# Reshaping a nanobody against a bacterial zinc ribbon protein

The target is a bacterial C4-type zinc ribbon domain-containing protein: MSDNVRLLVQLQDLDIMIREISDPERAKELKTLGFEMTGLERLKTARINLAQSIETRWLVIYERLAKKHGRAVVPVEDKTCLGCFQGLPGSFYSEISAHQPVKICENCGRILYLLSR

The starting nanobody, numbered sequentially along its chain: QVQLQESGGGLVQAGGSLRLSCAASGSTISDYEAGWYRQAPGKEREQVAGITYGGSTNYADSVKGRFTISRDNDTVYLQMNSLKPEDTAVYYCAAILFDRYSSFPAGRYWGQGTQVTVSS

In silico complex, binder last:
């Protein structure tokens, strides 16, 4: 997984957590699961810092996709985009695993990452 | 544990319509991506339609303009209009659940399938 894609996955993890903590019901659930809740402002500061290390073009694409779909970065499994369920060409899958740092699903436009084994 | 059950298949004349449903049970799931696949005898399974958590839809070229995917919390629908004999297949629903607190998927689930047969 390229550094750009890893950073975008981490950014999405932060955005999901910020969303869940902003909901009082979800904040209570997180505490019950044993999470020490950092303040919302700490998470927002971490988000700002992480975003600064991401190329602007990918950050802009990420934010547009997150607003549209809820999840901007989605996994590929069995040659399938798990965001939209469309199959990827075999050459596309080989390229995403071997040479290309960031790939976008030609059907839904979301950013693709390979699941670690 | 999530279970998916398709319904609404059957025999229909060409030009007709069917509506498939896919009901999820085992837990209430609001954060999922879903889709429909089909497999004709002797052919590979192909993706037909998908719908995102945010409600955005996508379709295979072969069904675009004729099929419509939609969802509520626990049910995914596929409205199939202007059916052709080439649409004859077993139709499967699929869902991908994501972990509530991360980007990691929680699981991928398949239904048992429902037969759609379009006579000429």
């Amino acid at each position: 997984m390229s550094d750009n894609v890893r950073l975008l996955v981490q950014l999405q993890d932060l955005d999901i957590m910020i969303r869940e903590i902003s909901d009082p019901e979800r904040a209570k659930e997180l505490k019950t699961l044993g999470f020490e809740m950092t303040g919302l402002e700490r998470l927002k500061t971490a988000r700002i810092n992480l975003a600064q290390s991401i190329e602007t073009r990918w950050l802009v694409i990420y934010e547009r996709l997150a607003k549209k779909h809820g999840r901007a970065v989605v996994p590929v499994e069995d040659k399938t985009c798990l965001g939209c369920f469309q199959g990827l060409p075999g050459s596309f899958y080989s390229e995403i695993s071997a040479h290309q740092p960031v790939k976008i699903c030609e059907n839904c436009g979301r950013i693709l990452y390979l699941l670690s084994r | 544990q999530v279970q998916l059950q398709e319904s609404g298949g059957g025999l229909v004349q060409a030009g007709g319509s069917l509506r498939l449903s896919c009901a999820a049970s085992g837990s209430t799931i609001s954060d999922y991506e879903a889709g429909w696949y089909r497999q004709a005898p002797g052919k590979e399974r192909e993706q037909v339609a998908g719908i995102t958590y945010g409600g955005s839809t996508n379709y295979a070229d072969s069904v675009k303009g004729r099929f419509t995917i939609s969802r509520d919390n626990d049910t995914v629908y596929l409205q199939m209009n202007s059916l052709k004999p080439e649409d004859t297949a077993v139709y499967y629903c699929a869902a991908i659940l994501f972990d509530r607190y991360s980007s990691f998927p929680a699981g991928r689930y398949w239904g048992q399938g429902t037969q759609v047969t379009v006579s000429s």

All structures and binding effects here are computed rather than measured, and may be mistaken.

## CDR3 and the target's helices

The first design changes the binder's Ile51 to Glu, Ile96 to Tyr and Tyr101 to Val. Ile51 has no steady target contact, Ile96 rests on target Leu82 and Phe85, and Tyr101 lies against target Glu20, Leu30 and Leu33. The predicted interaction loses strength against the starting nanobody, which remains the current lead. No reliable pose emerges. Position 51 usually faces a nanobody's core, so a buried charge is one possible cause.

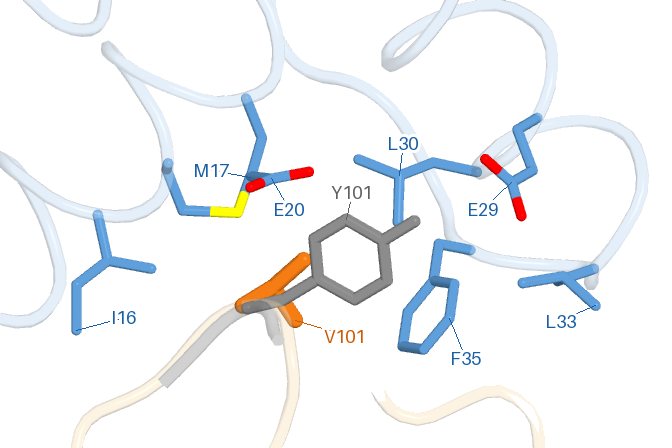
Tyr101 to Val near target Glu20, Leu30 and Leu33, with the old side chain gray, the new one orange and target residues blue. In every panel, a dashed line is a polar contact in that particular model; some don't hold up in repeat predictions, and the text doesn't count them.

Next comes Ser103 to Leu. This CDR3 serine hydrogen bonds to target Gln12 and Asp13, and its backbone bonds to target Asp13 and Tyr113. With leucine, the binder is predicted to grip worse, and its placement becomes uncertain. Leucine has no hydroxyl and is probably too bulky for this polar niche.

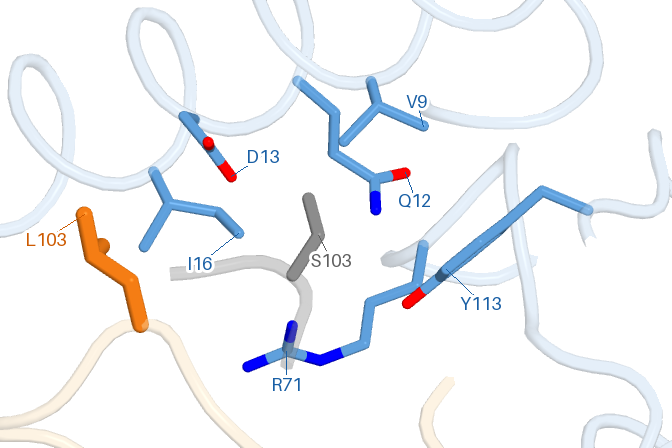
Ser103 to Leu, overlaid on the earlier pose near target Gln12, Asp13 and Tyr113.

## CDR1, CDR2 and the flanks of CDR3

Glu33 to Tyr in CDR1 is paired with Tyr53 to Pro in CDR2. Glu33 forms a salt bridge with target Arg110, while Tyr53 only grazes target His69. The variant is predicted to enhance affinity and becomes the current lead.

Tyr33 settles against target Gly83, and Pro53 makes no lasting contact. The binder's Gly54 loses its backbone bond to target His69, but its framework gains a hydrogen bond from Tyr37 to target Thr80 and a salt bridge from Glu44 to target Lys79. The pair may seat the framework better against this loop.

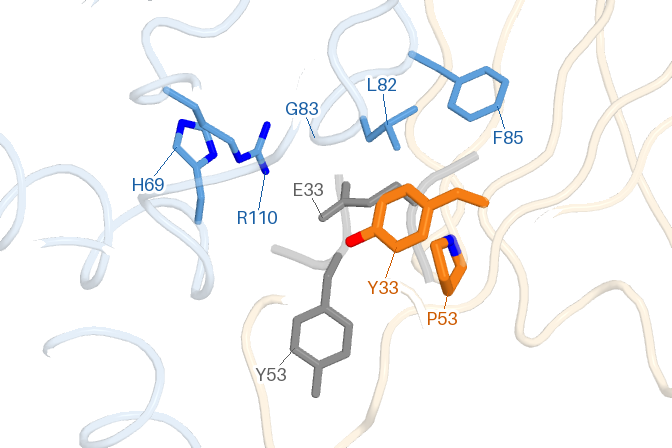
Glu33 to Tyr and Tyr53 to Pro, with target His69, Gly83 and Arg110.

Pro105 to Ile alters a CDR3 residue lying on target Pro75 and Leu115. It yields a binder expected to grip about as firmly as the current lead, and is not kept. Isoleucine retains only the Pro75 contact, and the neighboring Phe104 slips off target Val9 and Tyr113. Either nonpolar side chain seems acceptable here.

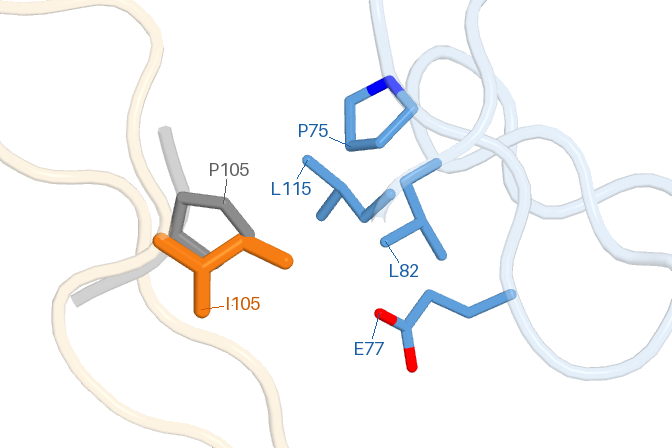
Pro105 to Ile beside target Pro75 and Leu115.

The next design combines Ser30 to Arg, Phe98 to Leu and Ser102 to Thr. Ser30 has no stable contact, Phe98 spans target Arg71, Pro75 and Leu82, and Ser102's backbone bonds to target Arg71. Predicted binding is impaired. Arg30 finds no partner and Thr102 keeps the backbone bond, but Leu98 reaches only target Leu82. The missing ring is a plausible cause, though it is not tested alone.

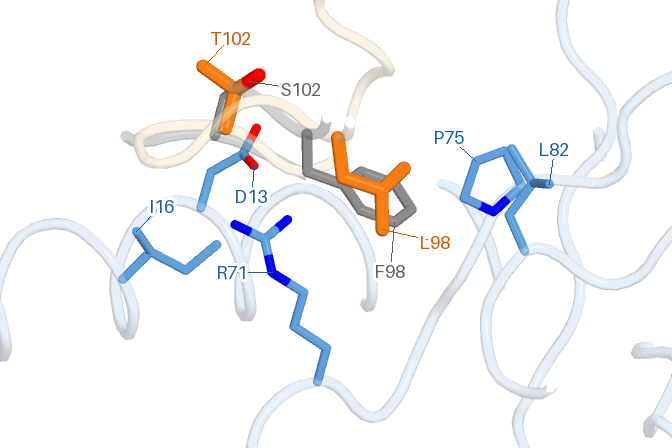
Phe98 to Leu and Ser102 to Thr near target Arg71, Pro75 and Leu82.

Asn58 to Asp comes with Phe104 to Ala. Asn58, in CDR2, touches target Gln86, and Phe104 covers target Val9 and Tyr113. The modelled interaction is weaker than the current lead's. Asp58 just brushes target Asn107, Ala104 holds nothing, and the framework's links to target Thr80 and Lys79 disappear. Alanine is probably too small to stand in for the ring, although the new charge may also matter.

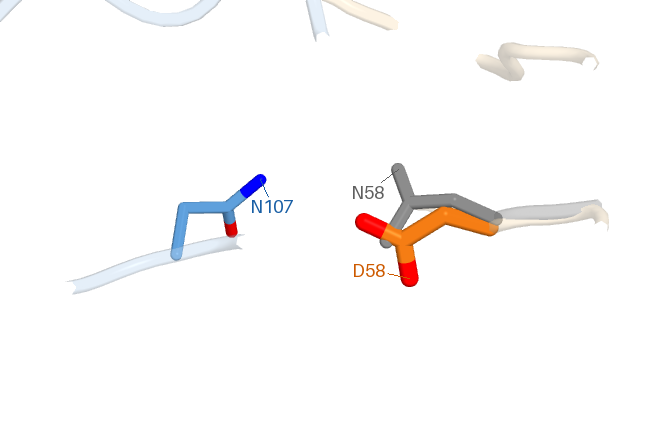
Asn58 to Asp near target Asn107, with the old binder overlaid on the new pose.

## CDR3's charged residues and their neighbors

Another design makes Ser102 to Asp and Arg108 to Tyr. Ser102 has its backbone bond to target Arg71, and in the current lead Arg108 forms a salt bridge with target Glu77. With these replacements, the binder is predicted to grip far worse and has no dependable pose. Tyrosine cannot supply the positive charge, and Asp102 may be unwelcome so near target Asp13.

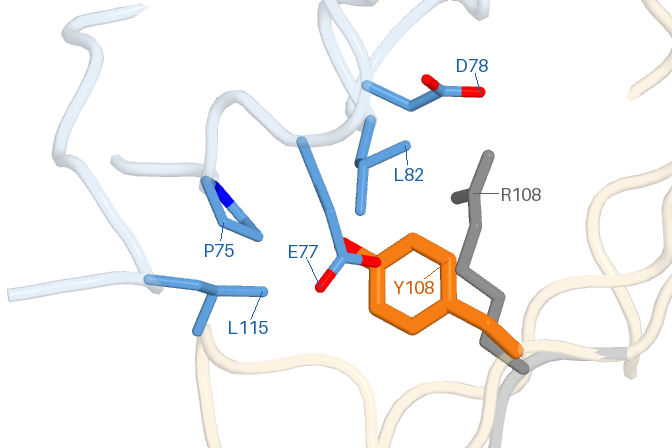
Arg108 to Tyr, overlaid on the earlier pose near target Glu77 and Asp78.

Arg100 to Phe is tried with Ser103 to Lys. Arg100 lies against target Glu20 and the like-charged Arg26 and pairs with target Glu29, while Ser103 sits in its hydrogen bond network. The variant is predicted to lower affinity sharply, and no convincing complex forms. Phenylalanine gives up a salt bridge, and lysine, like leucine, is probably too large for the serine's niche.

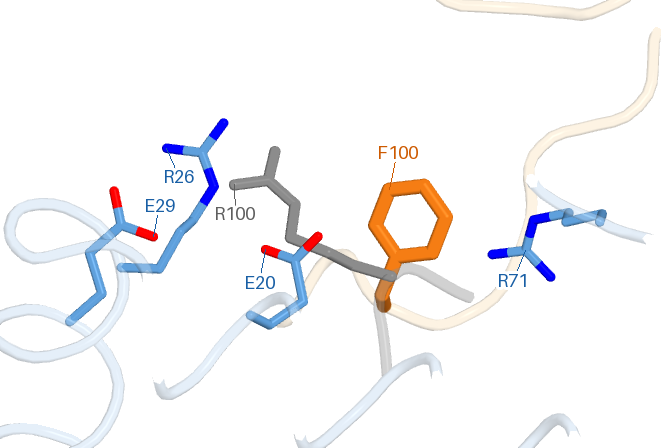
Arg100 to Phe, overlaid on the earlier pose near target Glu20, Arg26 and Glu29.

Ile96 to Tyr now appears alone, at the CDR3 position resting on target Leu82 and Phe85. It yields a binder expected to grip less firmly than the current lead. Tyr96 keeps both contacts and adds a hydrogen bond to target Glu77, but the binder's Tyr37 loses target Thr80 and Phe85. In this setting, the larger ring seems to gain its bond at a neighbor's expense.

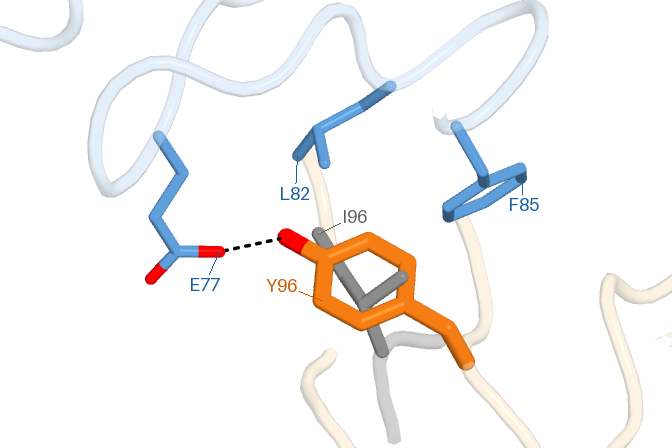
Ile96 to Tyr among target Glu77, Leu82 and Phe85.

Asp99 to Glu, Arg100 to Tyr and Arg108 to Lys follow together. Asp99's backbone bonds to target Arg71, and the arginines pair with target Glu29 and Glu77, respectively. Computed binding is severely impaired, leaving no trustworthy pose. Two replacements conserve charge, which makes position 100 a suspect, but their changes in length and shape could also be costly.

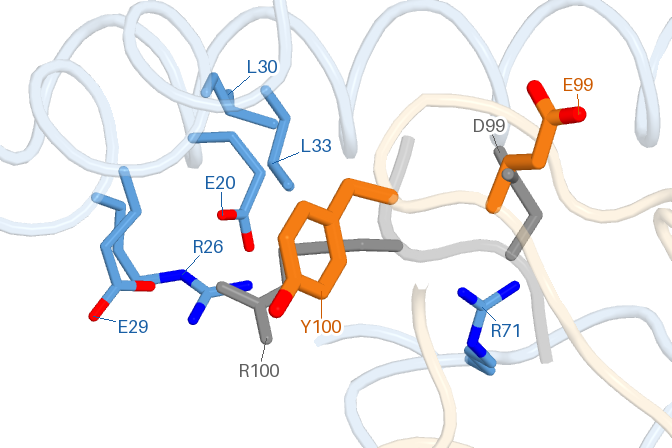
Arg100 to Tyr and Asp99 to Glu near target Glu20, Glu29 and Arg71.

Asn58 to Tyr joins Phe98 to Ile and Asp99 to Glu. The original residues touch target Gln86, the target's Arg71, Pro75 and Leu82 patch, and target Arg71, respectively. The predicted interaction loses much of its strength, and the binder cannot be placed reliably. Isoleucine may cover the patch poorly, or tyrosine may crowd the target loop.

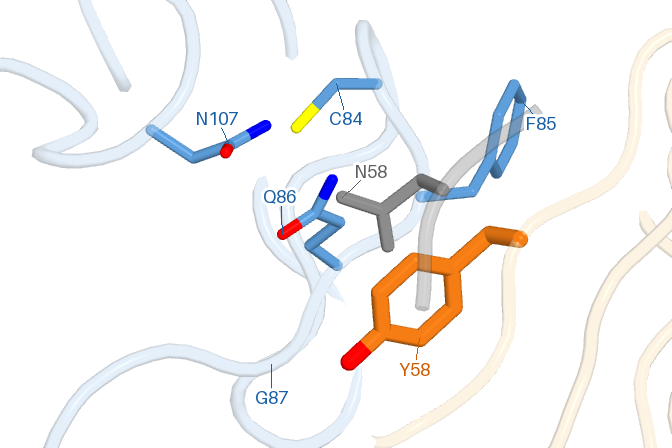
Asn58 to Tyr beside target Cys84, Gln86 and Asn107.

Arg108 to Leu changes just the partner of target Glu77. With it, the binder is predicted to grip far worse, and no clear pose remains. This single replacement shows how much the model depends on Arg108, probably because its long, positive side chain suits the target's acidic Glu77 and Asp78.

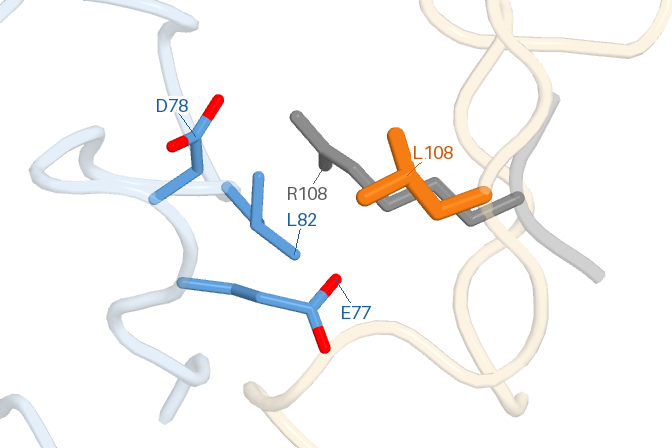
Arg108 to Leu, overlaid on the earlier pose near target Glu77, Asp78 and Leu82.

## Around target Phe85 and Leu30

The next design makes Tyr33 to Asn, Ala34 to Val and Asp99 to Ser. Tyr33 lies on target Gly83, Ala34 skims target Phe85, and Asp99 has its backbone bond to target Arg71. The variant is predicted to lower affinity. Asn33 touches target Phe85 instead, while Val34 and Ser99 behave much like their predecessors. The binder's Tyr37 loses target Thr80, perhaps because the CDR1 changes shift its seating.

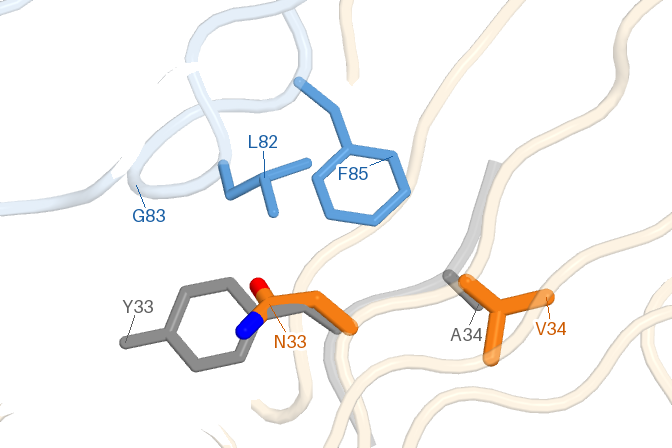
Tyr33 to Asn and Ala34 to Val near target Leu82, Gly83 and Phe85.

Tyr101 to Val is now tested alone. In the current lead, this CDR3 tyrosine contacts target Glu20 and Leu30. The replacement yields a binder expected to grip more firmly, and it becomes the current lead. Val101 nestles against target Leu30 and Phe35, while the binder's Arg100 trades packing on target Arg26 for Leu30. A compact hydrophobic side chain apparently fits better, so this replacement was probably not the first design's problem.

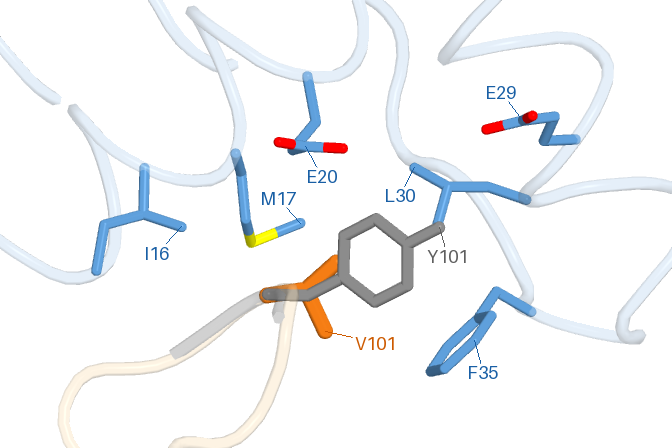
Tyr101 to Val among target Met17, Glu20, Leu30 and Phe35.

Ala34 to Tyr, Ala94 to Gly and Phe98 to Tyr come next. Both alanines sit at the fringe of target Phe85, and Phe98 covers target Arg71, Pro75 and Leu82. Predicted binding is greatly impaired, without a credible pose. The old contacts do not single out a cause, though a large ring at position 34 could disturb the nanobody's fold.

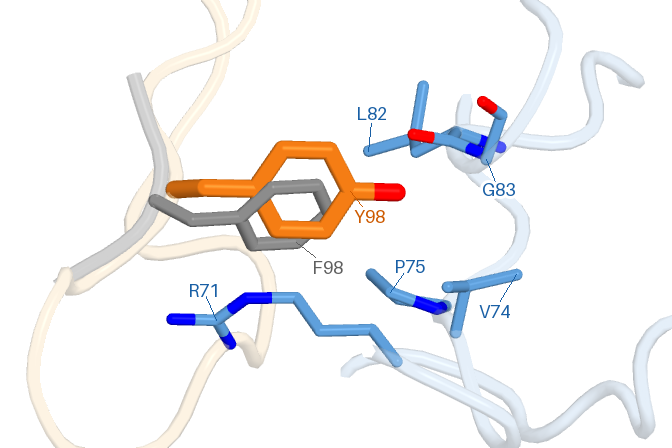
Phe98 to Tyr, overlaid on the earlier pose near target Arg71, Pro75 and Leu82.

Asn58 to Tyr returns with Phe98 to Ser and Asp99 to Leu. Asn58 now hydrogen bonds to the backbone of target Cys84 and Phe85, while Phe98 and Asp99 both engage target Arg71. The modelled interaction is far weaker than the current lead's, and the pose is unresolved. Losing both the asparagine's amide and the phenylalanine's broad surface could explain it.

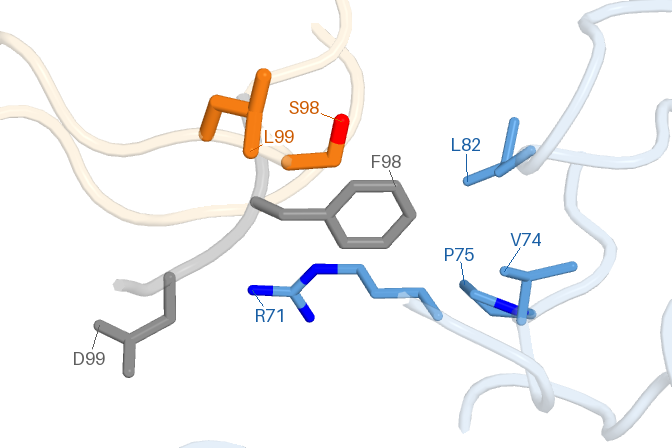
Phe98 to Ser and Asp99 to Leu, overlaid on the earlier pose near target Arg71, Val74 and Pro75.

## The surface around target Pro75 and Leu82

Ile29 to Leu is combined with Ile96 to Tyr and Pro105 to Ile. Ile29, in CDR1, makes no steady contact, Ile96 rests on target Leu82 and Phe85, and Pro105 on target Pro75 and Leu115. With all three, the binder is predicted to grip better and becomes the current lead.

Leu29 stays out of contact. Tyr96 keeps the old contacts, adds target Glu77 and hydrogen bonds to target Asp78. Ile105 lies on target Pro75 and Leu82, and the binder's Tyr33 also reaches Leu82. Neither Tyr96 nor Ile105 helped alone, so they may cooperate around that leucine, though Leu29 or the inherited Val101 could contribute.

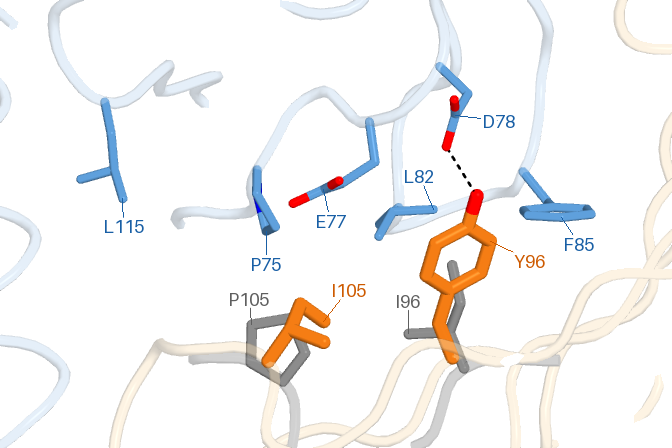
Ile96 to Tyr and Pro105 to Ile around target Pro75, Asp78, Leu82 and Phe85.

Phe104 to Leu accompanies a reversal, Ile105 to Pro. Phe104 covers target Val9 and Tyr113, and Ile105 covers target Pro75 and Leu82. The variant is predicted to lower affinity greatly. Leu104 only brushes target Tyr113 and Leu115, Pro105 touches Leu115 alone, and the binder's Tyr33 and Tyr37 lose contacts too. Two adjacent hydrophobic footholds seem to loosen at once.

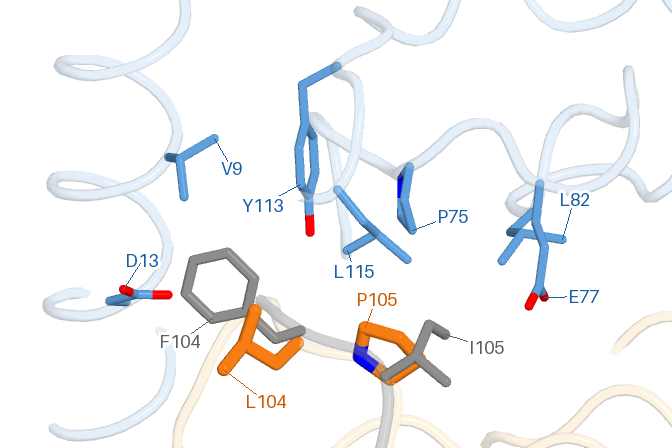
Ile105 to Pro and Phe104 to Leu near target Val9, Pro75, Leu82 and Tyr113.

## What the target wants

The best design carries Ile29 to Leu, Glu33 to Tyr, Tyr53 to Pro, Ile96 to Tyr, Tyr101 to Val and Pro105 to Ile. It has a confidently modelled interface and is predicted to bind far better than the starting nanobody.

Its sequence: QVQLQESGGGLVQAGGSLRLSCAASGSTLSDYYAGWYRQAPGKEREQVAGITPGGSTNYADSVKGRFTISRDNDTVYLQMNSLKPEDTAVYYCAAYLFDRVSSFIAGRYWGQGTQVTVSS

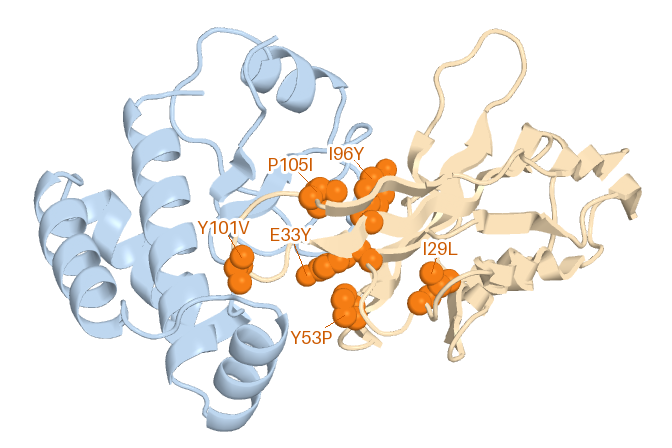
The final complex, with the target pale blue, the binder pale orange and side chains that differ from the start as orange spheres.

The predictions favor a CDR3 that mixes polar anchors with fitted hydrophobic packing. Single replacements give the clearest support to a small, hydrogen-bonding Ser103 by target Gln12 and Asp13, Arg108 opposite target Glu77, and a compact Val101 against target Leu30.

Combined replacements suggest keeping Arg100 for target Glu20 and Glu29, Phe98 over target Pro75 and Leu82, Phe104 on target Val9 and Tyr113, and Asn58 for the target's backbone at Cys84. The binder's Tyr33, Tyr96 and Ile105 are favored as a group around target Leu82. Its framework takes part too, with Tyr37 bonding to target Thr80, and Glu44 and Arg45 pairing with target Lys79 and Asp78.

The predictions argue against bulk at position 103, removing either CDR3 arginine, shrinking the rings at 98 and 104, and adding a contact that costs Tyr37 its hold on the target.